A nanobody against UPF0102 protein EA412_04760, one mutation set at a time

Our target is UPF0102 protein EA412_04760, from Bacteroidota; the sequence shown may be only one domain of it. The binder is a nanobody, a single antibody domain that reaches its target mainly through three loops, CDR1, CDR2 and CDR3. Residues in both proteins are numbered sequentially along the chains shown.

Target sequence: MSMENLEKGKKGEKLAKEYLLNKGYSIIAENWRSGRSEIDIIAKIENTLVFAEVKTRSTDYFGHPEESIGKQKKKMLQRGANNFLEDYAFEVEVRFDVISIIITNTQRKIYHIEDAFFMIEDDEGFRSVD

Starting binder sequence: QVQLQESGGGLVQAGGSLRLSCAASGSNLNIFVMDWDRQAPGKQRELVATINSEDITNYADSVKGRFTISRDNAKNTVYLQMNSLKPEDTAVYYCNALINTSRARLKFYWGQGTQVTVSS

A model of the two together, with the target as the first chain:
């Protein structure tokens, strides 16, 4: 990863955090790591624990970056969430979000996709509580 | 059983100060985040201030520079120092947190709330 991409990613994560705070979320952790899993933002809104992936792009050519994240990234996020909740019996609602940030020389746009995907199916560990 | 108890509310003149406390009861608590929310009559509940397990704090824009959240880990207590109070700060203030213990489930806890009234 180039240094330019790293800096843009850090800027996008800062913007995503500020966006969430302005919407009433509280931030539990940022860049949380366990083994090979990484979660960009762990947040809370009311009684929901939110695991958010931040995607940063330098062009708005497509207009609406609402494309789902890839299957492998979904599995890594789900595994990371399971690690965060490890060995706890839990009574929280869990949600996976995607926050797409477009940063150009002239614009900054934020697209927040709540509940972008569900946990892995029945026999694969953590489940959505809904 | 984990319980959250708020205290320190009351009546104060505009421009005055109050300090709210929220104490979490129980032993061996792992507190991931503690928040102060408020709800004014006829309005939606809103986040006011938050502090996480790394002591990182954040505030609603409406209270930045006037309110300060802090905590005392030895007492499992968070504080909200409210300075330069305005009539629009009048609300019931609620403490809430994400907590687990070695014997209990990870879940959200809410206090019963404490009334803050700021007279003009």
């Amino acid at each position: 990863m180039s240094m330019e991409n790293l800096e843009k990613g850090k800027k996008g994560e800062k913007l995503a955090k500020e966006y969430l705070l302005n919407k009433g979320y509280s931030i539990i952790a940022e860049n949380w790591r366990s083994g090979r899993s990484e979660i960009d933002i762990i947040a809370k809104i009311e009684n929901t624990l939110v695991f958010a992936e931040v995607k940063t792009r330098s062009t708005d050519y497509f207009g609406h970056p609402e494309e789902s994240i890839g299957k492998q990234k979904k599995k890594m996020l789900q595994r990371g969430a399971n690690n965060f909740l490890e060995d706890y019996a839990f009574e929280v609602e869990v949600r996976f979000d995607v926050i797409s940030i477009i940063i150009t020389n002239t614009q900054r746009k934020i697209y927040h996709i709540e509940d972008a995907f569900f946990m892995i199916e029945d026999d694969e560990g953590f489940r959505s509580v809904d | 059983q984990v319980q959250l108890q708020e205290s320190g509310g009351g009546l104060v003149q505009a421009g005055g100060s109050l300090r709210l406390s929220c104490a979490a009861s129980g032993s061996n608590l792992n507190i991931f985040v503690m928040d102060w929310d408020r709800q004014a009559p006829g309005k939606q509940r809103e986040l006011v201030a938050t502090i996480n397990s790394e002591d990182i704090t954040n505030y609603a824009d409406s209270v930045k520079g006037r309110f300060t959240i802090s905590r005392d880990n030895a007492k499992n207590t968070v504080y909200l120092q409210m300075n330069s109070l305005k009539p629009e700060d009048t609300a019931v203030y609620y403490c809430n947190a994400l907590i687990n213990t070695s014997r209990a489930r990870l879940k959200f806890y809410w206090g019963q709330g404490t009334q803050v009234t700021v007279s003009s």

Let's look at the site first. The target offers a mixed surface. Ile28, Leu49 and Val92 are greasy, and Phe84, Tyr88 and Phe90 are aromatic. Among them sit charged residues, notably Lys44, Glu46 and Glu91, and polar ones such as Ser26 and Asn47. In the starting model, binder CDR1 places Phe32 against target Ile28 and Phe84, while Asp35 forms a salt bridge with Lys44. In CDR2, Asn52 hydrogen-bonds to the target backbone at Ile27 and Ile28. CDR3 does much of the rest: Phe108 sits among Lys44, Asn47, Thr48, Leu49 and Val92, and Arg105 and Lys107 both pair with Glu91.

One caution before we begin: the structures, and every verdict on whether a change helps, hurts or leaves binding alone, come from computation, not from measurement. Each trial is compared with the parent sequence, meaning the best design so far.

Trial 1. Three CDR3 mutations arrive together: phenylalanine in place of Leu98, glycine in place of Ala104 and asparagine in place of Phe108. All told, this triple variant is predicted to bind the target more strongly, so all three mutations go into the parent sequence. Leu98 had only grazed the target. Phe98 now takes over the patch that Phe108 used to fill, against Lys44, Asn47, Thr48, Leu49 and Val92. Asn108 instead hydrogen-bonds to target Asn47, although binder Trp110 gives up its own bond there. Gly104 makes only a glancing contact with Ala89. A plausible reading is that the patch still gets its aromatic ring while polar Asn47 gains a polar partner, but the three mutations can't be separated.

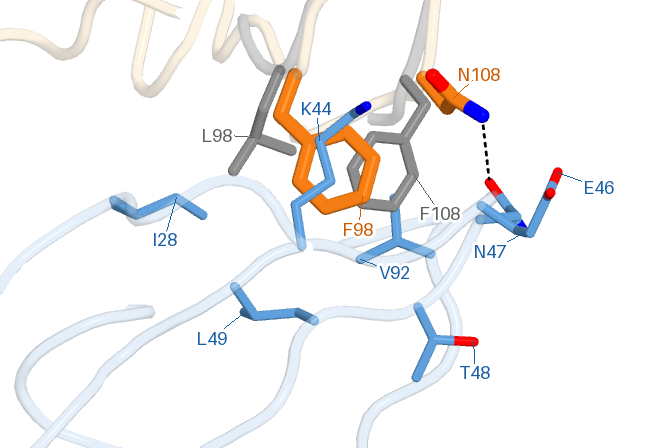
Phenylalanine in place of Leu98 and asparagine in place of Phe108, near target residues Lys44, Asn47, Leu49 and Val92, with the old side chains gray, the new ones orange and the target's residues blue. Here and below, any dashes link polar atoms that lie close in one sampled model; a bond that most other predictions lack is treated as absent in the text.

Trial 2. Now glycine in place of Thr50, in CDR2, comes with serine in place of Ala97, in CDR3. If both are applied to the binder, binding is predicted to go down sharply, and the parent sequence stays as it was. Thr50 had rested against target Ser26; Gly50 has no side chain to do so. Nearby, Asn52 loses its hydrogen bond to the backbone of Ile27. Ser97 brushes Lys44 just as Ala97 did. Losing the threonine side chain probably leaves this spot underfilled, though those modest losses don't fully account for so large a drop.

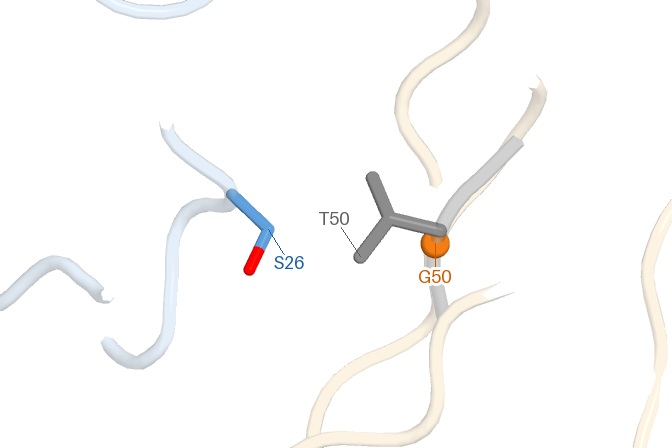
Glycine in place of Thr50, shown with target residue Ser26.

Trial 3. Back in CDR3, we have asparagine in place of Gly104 and valine in place of Leu106. So here's the deal with this variant: it is predicted to bind the target far worse, and neither mutation is kept. In the parent sequence, Leu106 does two jobs. Its backbone hydrogen-bonds with the backbones of Ala89 and Glu91, and its side chain lies against Phe90 and Val92. Gly104 merely skims Ala89. For the variant, the model offers no placement we can trust, so there are no new contacts to read. Valine is smaller than leucine and may fill the greasy spot less well, but asparagine at 104 could equally be at fault.

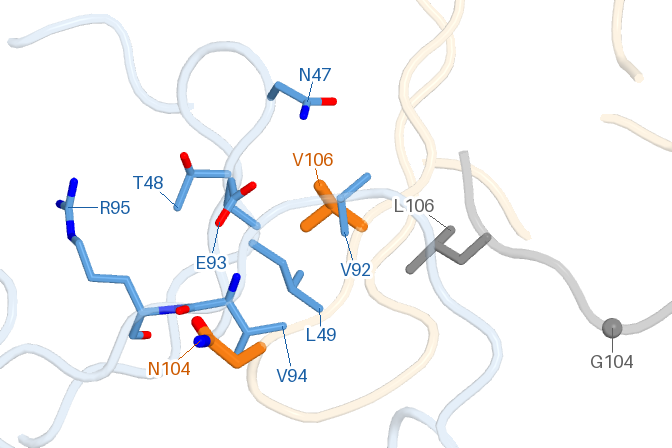
Valine in place of Leu106 and asparagine in place of Gly104, with the variant laid onto the earlier design's pose near target residues Thr48, Leu49 and Val92.

Trial 4. Three mutations again: isoleucine in place of Asn28 and leucine in place of Phe32, both in CDR1, and tryptophan in place of Asn58, in CDR2. For this variant, the predicted strength of binding grows, and all three join the parent sequence. The binder's new Ile28 touches nothing steadily, just like the asparagine before it. Leu32 meets target Ile28 as well as Phe84, and Trp58 stays against Leu21, where Asn58 had been. Elsewhere, binder Leu29 reaches Tyr88 and Arg45 forms a salt bridge with Glu46. That extra pairing of opposite charges may contribute, but no single mutation can claim the gain.

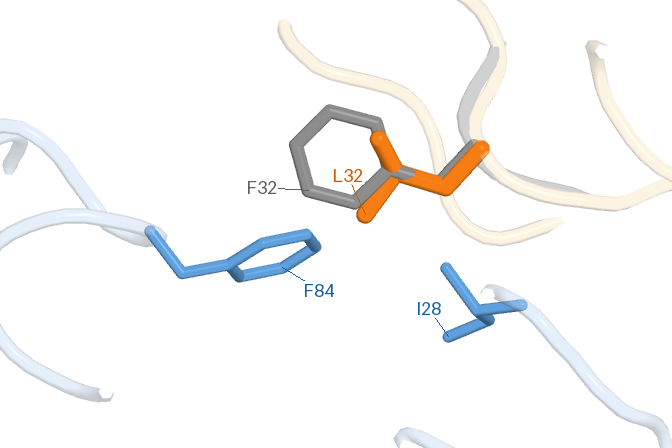
Leucine in place of Phe32, shown with target residues Ile28 and Phe84.

Trial 5. Here threonine takes the place of Ile56, in CDR2, and isoleucine the place of Asn100, in CDR3. As a result of the pair, affinity toward the target is predicted to be gained, and both mutations are carried forward. The contact list hardly moves. Thr56 grazes Glu30, as Ile56 did, and Ile100 sits against Tyr88, as Asn100 did. One reasonable inference is that a greasy isoleucine suits the aromatic ring of Tyr88 better than a polar asparagine does. The contacts themselves don't settle which mutation matters.

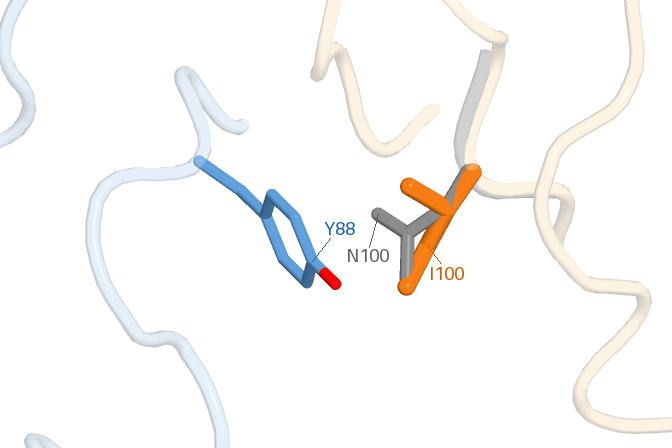
Isoleucine in place of Asn100, shown with target residue Tyr88.

Trial 6. CDR3 takes all three mutations: tyrosine in place of Phe98, alanine in place of Gly104 and proline in place of Lys107. All told, this variant is predicted to bind the target much more weakly, and the parent sequence stands. What was at stake? Phe98 fills its patch around Lys44 and Leu49, Gly104 now shares a backbone-to-backbone hydrogen bond with Ala89, and Lys107 pairs with Glu91. The variant has no dependable modelled pose. Proline carries no charge to answer Glu91, which may be part of the trouble, but the three changes remain tangled.

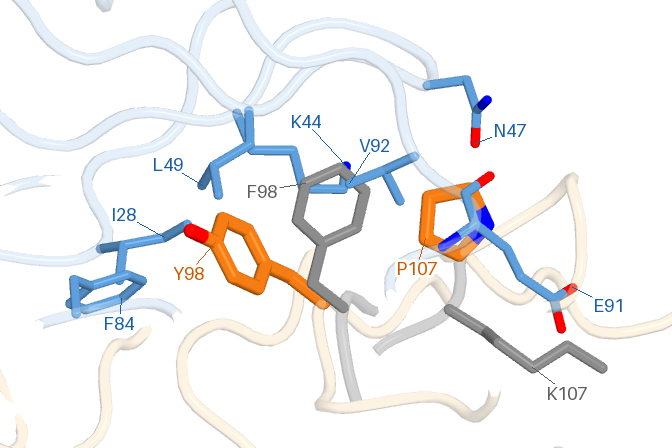
Tyrosine in place of Phe98 and proline in place of Lys107, with the variant laid onto the earlier design's pose near target residues Lys44, Leu49, Glu91 and Val92.

Trial 7. One mutation falls in each loop: leucine in place of Val33, tryptophan in place of Asn52 and leucine in place of Phe98. If all three are applied, binding is predicted to go down by a wide margin, and none is kept. In the parent sequence, Val33 touches Ile28 and Lys44, Asn52 bonds through its side chain to the backbones of Ile27 and Ile28, and Phe98 fills its usual patch. With the variant, the interface can't be modelled with confidence. Tryptophan is far larger than asparagine and may not fit where Asn52 sits, yet the other two changes could contribute.

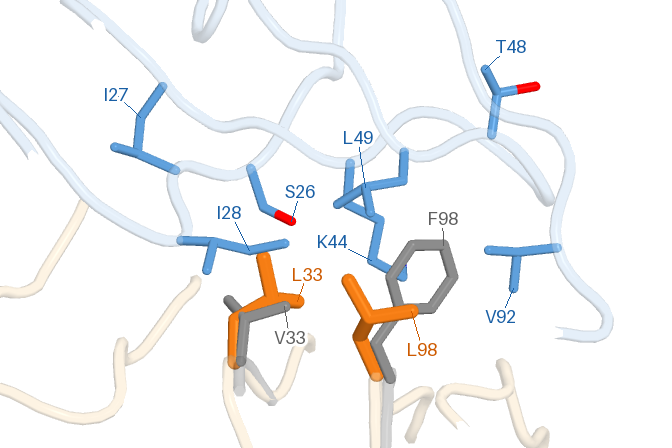
Leucine in place of Phe98 and leucine in place of Val33, with the variant laid onto the earlier design's pose near target residues Ile28, Lys44, Leu49 and Val92.

Trial 8. This one pairs methionine in place of Leu32, in CDR1, with isoleucine in place of Thr50, in CDR2. So here's the deal: the variant is predicted to bind the target far worse, and the parent sequence is unchanged. Leu32 had been lying against Ile28 and Phe84, and Thr50 against Ser26. No reliable arrangement emerges for the replacements. Isoleucine is bulkier and greasier than threonine, so it may suit polar Ser26 poorly. Methionine at 32 came along too, so that stays a suspicion.

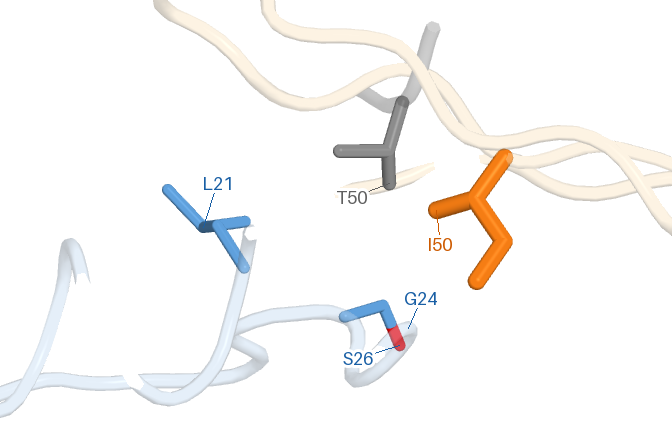
Isoleucine in place of Thr50, shown with target residues Leu21, Gly24 and Ser26.

Trial 9. Two CDR3 positions change: leucine in place of Phe98 and lysine in place of Gly104. For this variant, the predicted strength of binding persists, about level with the parent sequence, which is kept as it was. Leu98 covers less ground than Phe98, touching only Ile28 and Lys44. Lys104, meanwhile, forms a salt bridge with Asp87, rests against Tyr88 and keeps the backbone bond with Ala89. Leu106 also picks up Tyr88, while Leu29 lets go of it and Leu32 of Ile28. Perhaps the new charge pair makes up for the smaller side chain at 98.

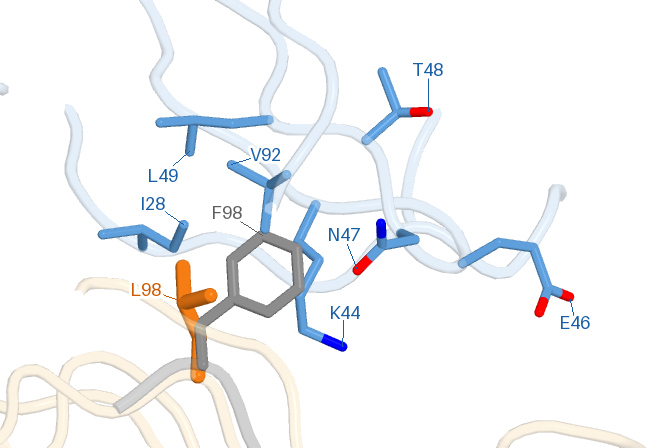
Leucine in place of Phe98, shown with target residues Ile28, Lys44, Leu49 and Val92.

Trial 10. We have glutamate in place of Leu29, in CDR1, with lysine in place of Arg105 and tyrosine in place of Leu106, in CDR3. As a result of these three, much affinity toward the target is predicted to be lost, and none is adopted. The new contacts look respectable. Glu29 hydrogen-bonds to Tyr88, and Lys105 keeps the salt bridge with Glu91. Tyr106 keeps its backbone bonds and touches Phe84, Leu85, Tyr88 and Phe90, though no longer Val92. Other contacts slip: Leu32 with Phe84, Val33 with Lys44 and Arg45 with Glu46. These losses may matter, but the contacts don't really explain the size of the fall.

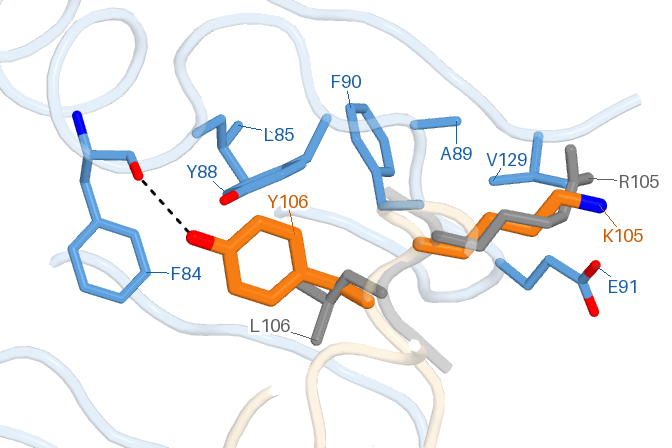
Tyrosine in place of Leu106 and lysine in place of Arg105, shown with target residues Phe84, Tyr88, Phe90 and Glu91.

Trial 11. CDR3 again: tyrosine in place of Asn96, histidine in place of Phe98 and lysine in place of Arg105. All told, the variant is predicted to bind the target much more weakly, so the parent sequence holds. Asn96 had a hydrogen bond to Lys44, Phe98 its broad patch and Arg105 a salt bridge with Glu91. After the changes, the computed pose is too uncertain to interpret. Histidine is more polar than phenylalanine and may be less at home beside Leu49 and Val92, but nothing here isolates it.

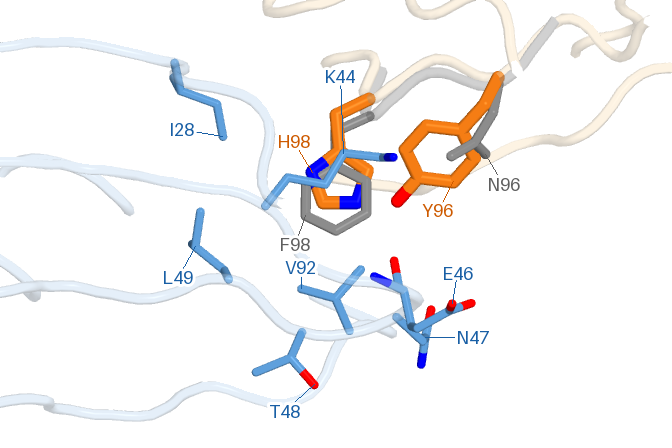
Histidine in place of Phe98 and tyrosine in place of Asn96, with the variant laid onto the earlier design's pose near target residues Lys44, Asn47, Leu49 and Val92.

Trial 12. Aspartate in place of Ile100 joins tyrosine in place of Arg105, both in CDR3. If the pair is applied, binding is predicted to go down steeply, and neither is carried forward. Asp100 still lies against Tyr88. Tyr105 moves to Ala89, and the salt bridge with Glu91 is gone. Leu29 also leaves Tyr88, Arg45 loses Glu46 and Leu106 trades Val92 for Tyr88, while Phe98 gains Ile28. Replacing a positive arginine with a neutral tyrosine gives up the attraction to Glu91, which likely hurts, though aspartate's share is unknown.

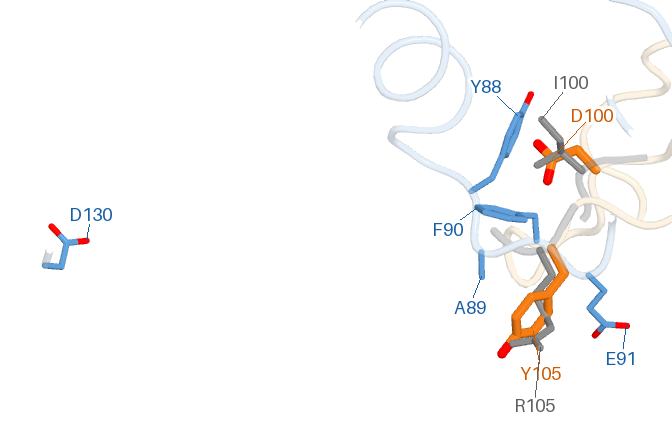
Tyrosine in place of Arg105 and aspartate in place of Ile100, shown with target residues Tyr88, Ala89 and Glu91.

Trial 13. One mutation per loop: tryptophan in place of Val33, glutamine in place of Thr50 and methionine in place of Leu106. So here's the deal with this variant: it is predicted to bind far worse, and the parent sequence remains. The residues replaced had touched Ile28 and Lys44, Ser26, and Phe90 and Val92, respectively. The model can't place the newcomers convincingly. Tryptophan is much bulkier than valine and may crowd the spot, but three simultaneous changes leave the cause open.

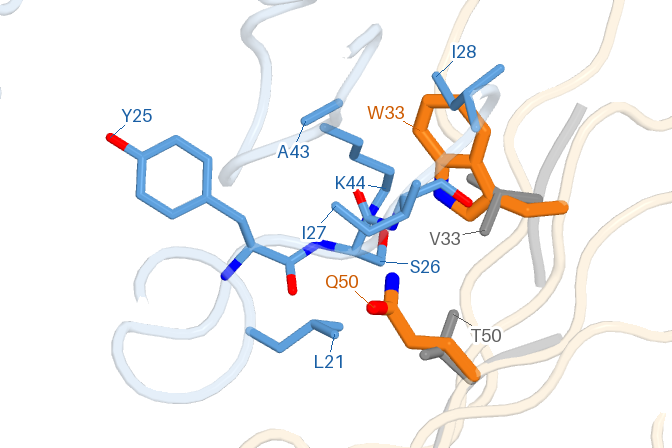
Tryptophan in place of Val33 and glutamine in place of Thr50, with the variant laid onto the earlier design's pose near target residues Ser26, Ile28 and Lys44.

Trial 14. Glycine replaces Asp35, in CDR1, while aspartate replaces Asn96 and threonine replaces Ile100, in CDR3. For this variant, the predicted strength of binding shrinks drastically, and all three are dropped. Asp35 had held both a hydrogen bond to Ser26 and a salt bridge with Lys44, Asn96 had bonded to Lys44, and Ile100 had rested on Tyr88. No trustworthy pose replaces them. Glycine has no charge to offer Lys44, a likely cost, though not provably the main one.

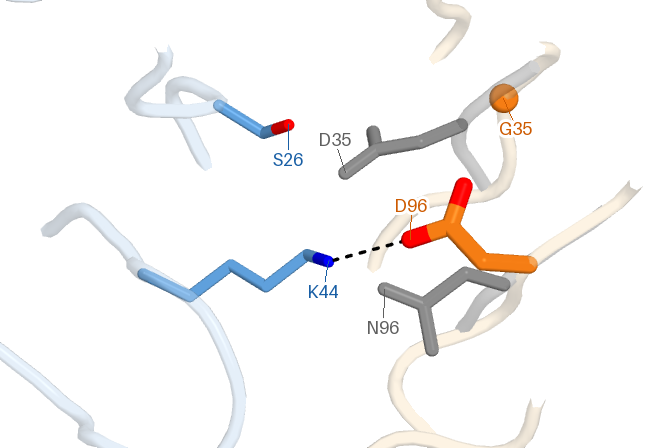
Glycine in place of Asp35 and aspartate in place of Asn96, shown with target residues Ser26 and Lys44.

Trial 15. The set is asparagine in place of Leu32, serine in place of Asn52 and isoleucine in place of Asn96, one in each loop. As a result, affinity toward the target is predicted to be largely lost, and the parent sequence stays. Leu32 had met Ile28 and Phe84, Asn52 had bonded to the backbones of Ile27 and Ile28, and Asn96 had bonded to Lys44. The variant's interface is left unresolved. Isoleucine's side chain can't hydrogen-bond to Lys44 as asparagine's did, which may be one cost among several.

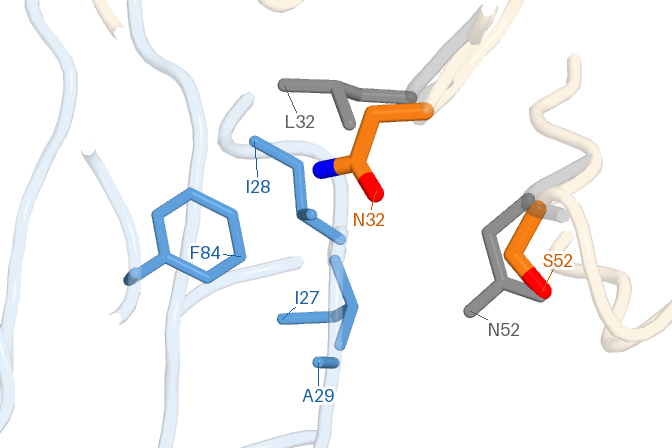
Asparagine in place of Leu32 and serine in place of Asn52, with the variant laid onto the earlier design's pose near target residues Ile27, Ile28 and Phe84.

Trial 16. The same three positions change again: asparagine in place of Leu32, aspartate in place of Asn52 and leucine in place of Asn96. All told, this variant is predicted to bind the target much more weakly, and nothing is carried over. The contacts at risk are those of the previous trial, and again no clear pose comes out. Polar asparagine at 32 is a poor match for greasy Ile28 and Phe84, which may count in both trials. But all three positions changed each time, so the blame can't be assigned.

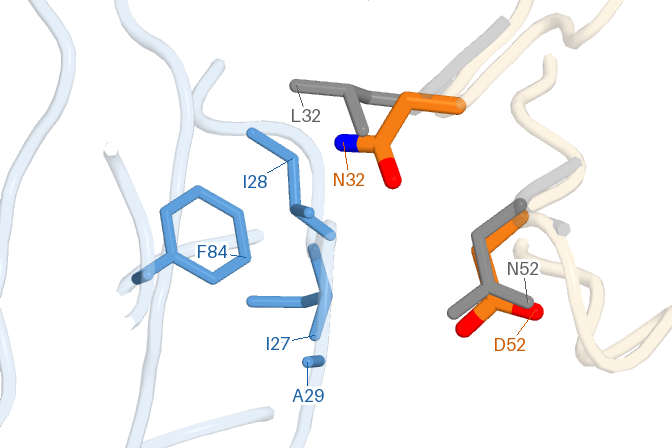
Aspartate in place of Asn52 and asparagine in place of Leu32, with the variant laid onto the earlier design's pose near target residues Ile27, Ile28 and Phe84.

Trial 17. Asparagine returns in place of Trp58, in CDR2, together with arginine in place of Lys107, in CDR3. If both are applied, binding is predicted to stay roughly flat, and the parent sequence is retained. Asn58 still rests against Leu21, and Arg107 keeps both the contact and the salt bridge with Glu91. Framework residue Leu47 also touches Ser26. Arginine and lysine carry the same positive charge, which probably explains why Glu91 accepts either.

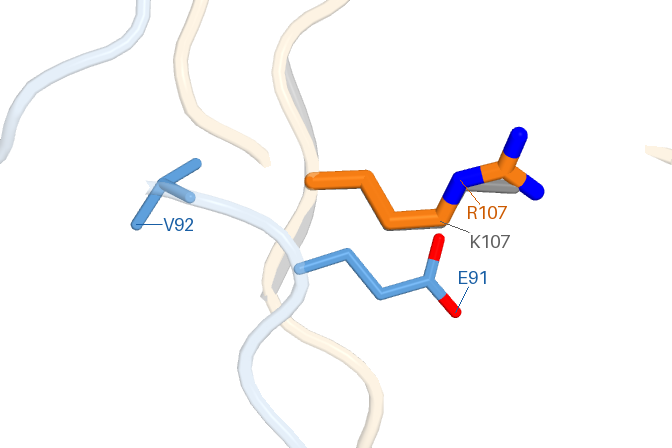
Arginine in place of Lys107, shown with target residues Glu91 and Val92.

Trial 18. Isoleucine replaces Trp58, in CDR2, and in CDR3 serine replaces Ala97 and tryptophan replaces Phe98. So here's the deal: the variant is predicted to bind the target far worse, and none of the three is kept. Trp58 had covered Leu21, Ala97 had barely met Lys44 and Phe98 had filled its patch. The replacements have no confident modelled position. Tryptophan is larger than phenylalanine and may overfill the patch, but its two companions cloud the verdict.

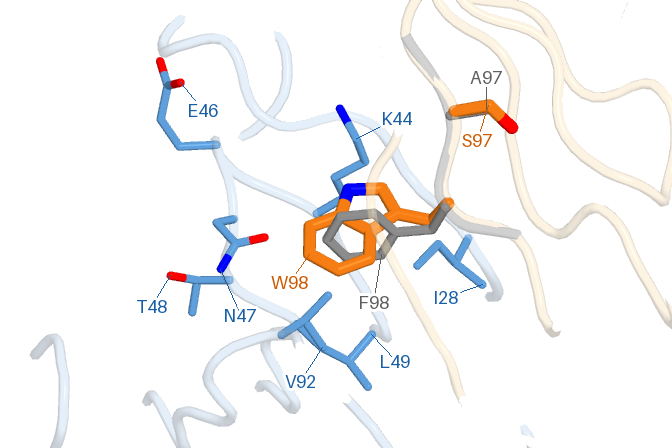
Tryptophan in place of Phe98 and serine in place of Ala97, with the variant laid onto the earlier design's pose near target residues Lys44, Asn47, Leu49 and Val92.

The best design overall is therefore the parent sequence as it stood after trial 5. It carries Ile28, Leu32, Thr56, Trp58, Phe98, Ile100, Gly104 and Asn108, and is predicted to bind far better than the starting design.

Final binder sequence: QVQLQESGGGLVQAGGSLRLSCAASGSILNILVMDWDRQAPGKQRELVATINSEDTTWYADSVKGRFTISRDNAKNTVYLQMNSLKPEDTAVYYCNAFIITSRGRLKNYWGQGTQVTVSS

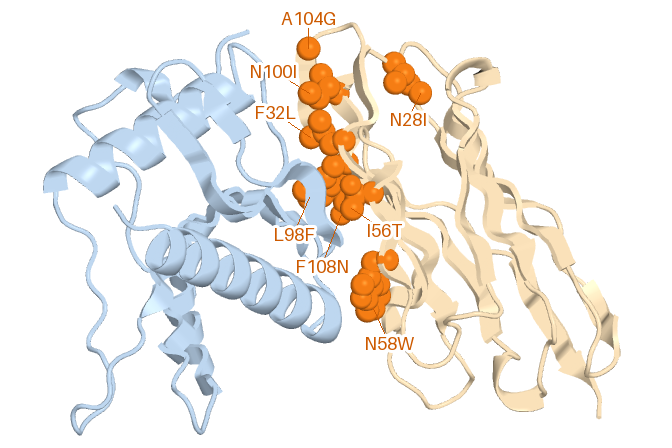
The whole final complex, with the target pale blue, the binder pale orange and the side chains that differ from the start shown as orange spheres.

So what does this target want from a binder? The predictions favor a greasy, aromatic side chain at 98, set among Lys44, Thr48, Leu49 and Val92. Phenylalanine serves best here; leucine held level only alongside Lys104, and sets containing tyrosine, histidine or tryptophan fell far behind. They favor leucine at 106, against Phe90 and Val92, and compact greasy residues at 32, 33 and 100, facing Ile28, Phe84 and Tyr88.

Charge should answer charge: Asp35 for Lys44, and a positive residue at 107 for Glu91, where lysine or arginine seems acceptable. Arginine looks the safer choice at 105, since both sets with lysine there failed, even though lysine kept the salt bridge in one of them. Small polar residues suit the polar spots: Thr50 by Ser26, Asn52 at the backbone of Ile27 and Ile28, Asn96 by Lys44 and Asn108 by Asn47. Every set that altered 50, 52 or 96 was predicted to be far worse. Position 58 looks more forgiving, since asparagine and tryptophan both rest on Leu21.

What to avoid, then, is bulk at 33 or 52, polar residues at 32, and the loss of charge at 35, 105 or 107. Hold all this with some caution: no mutation was tried alone, so each lesson carries the doubt of its companions, and whether any of these designs really binds is still unknown.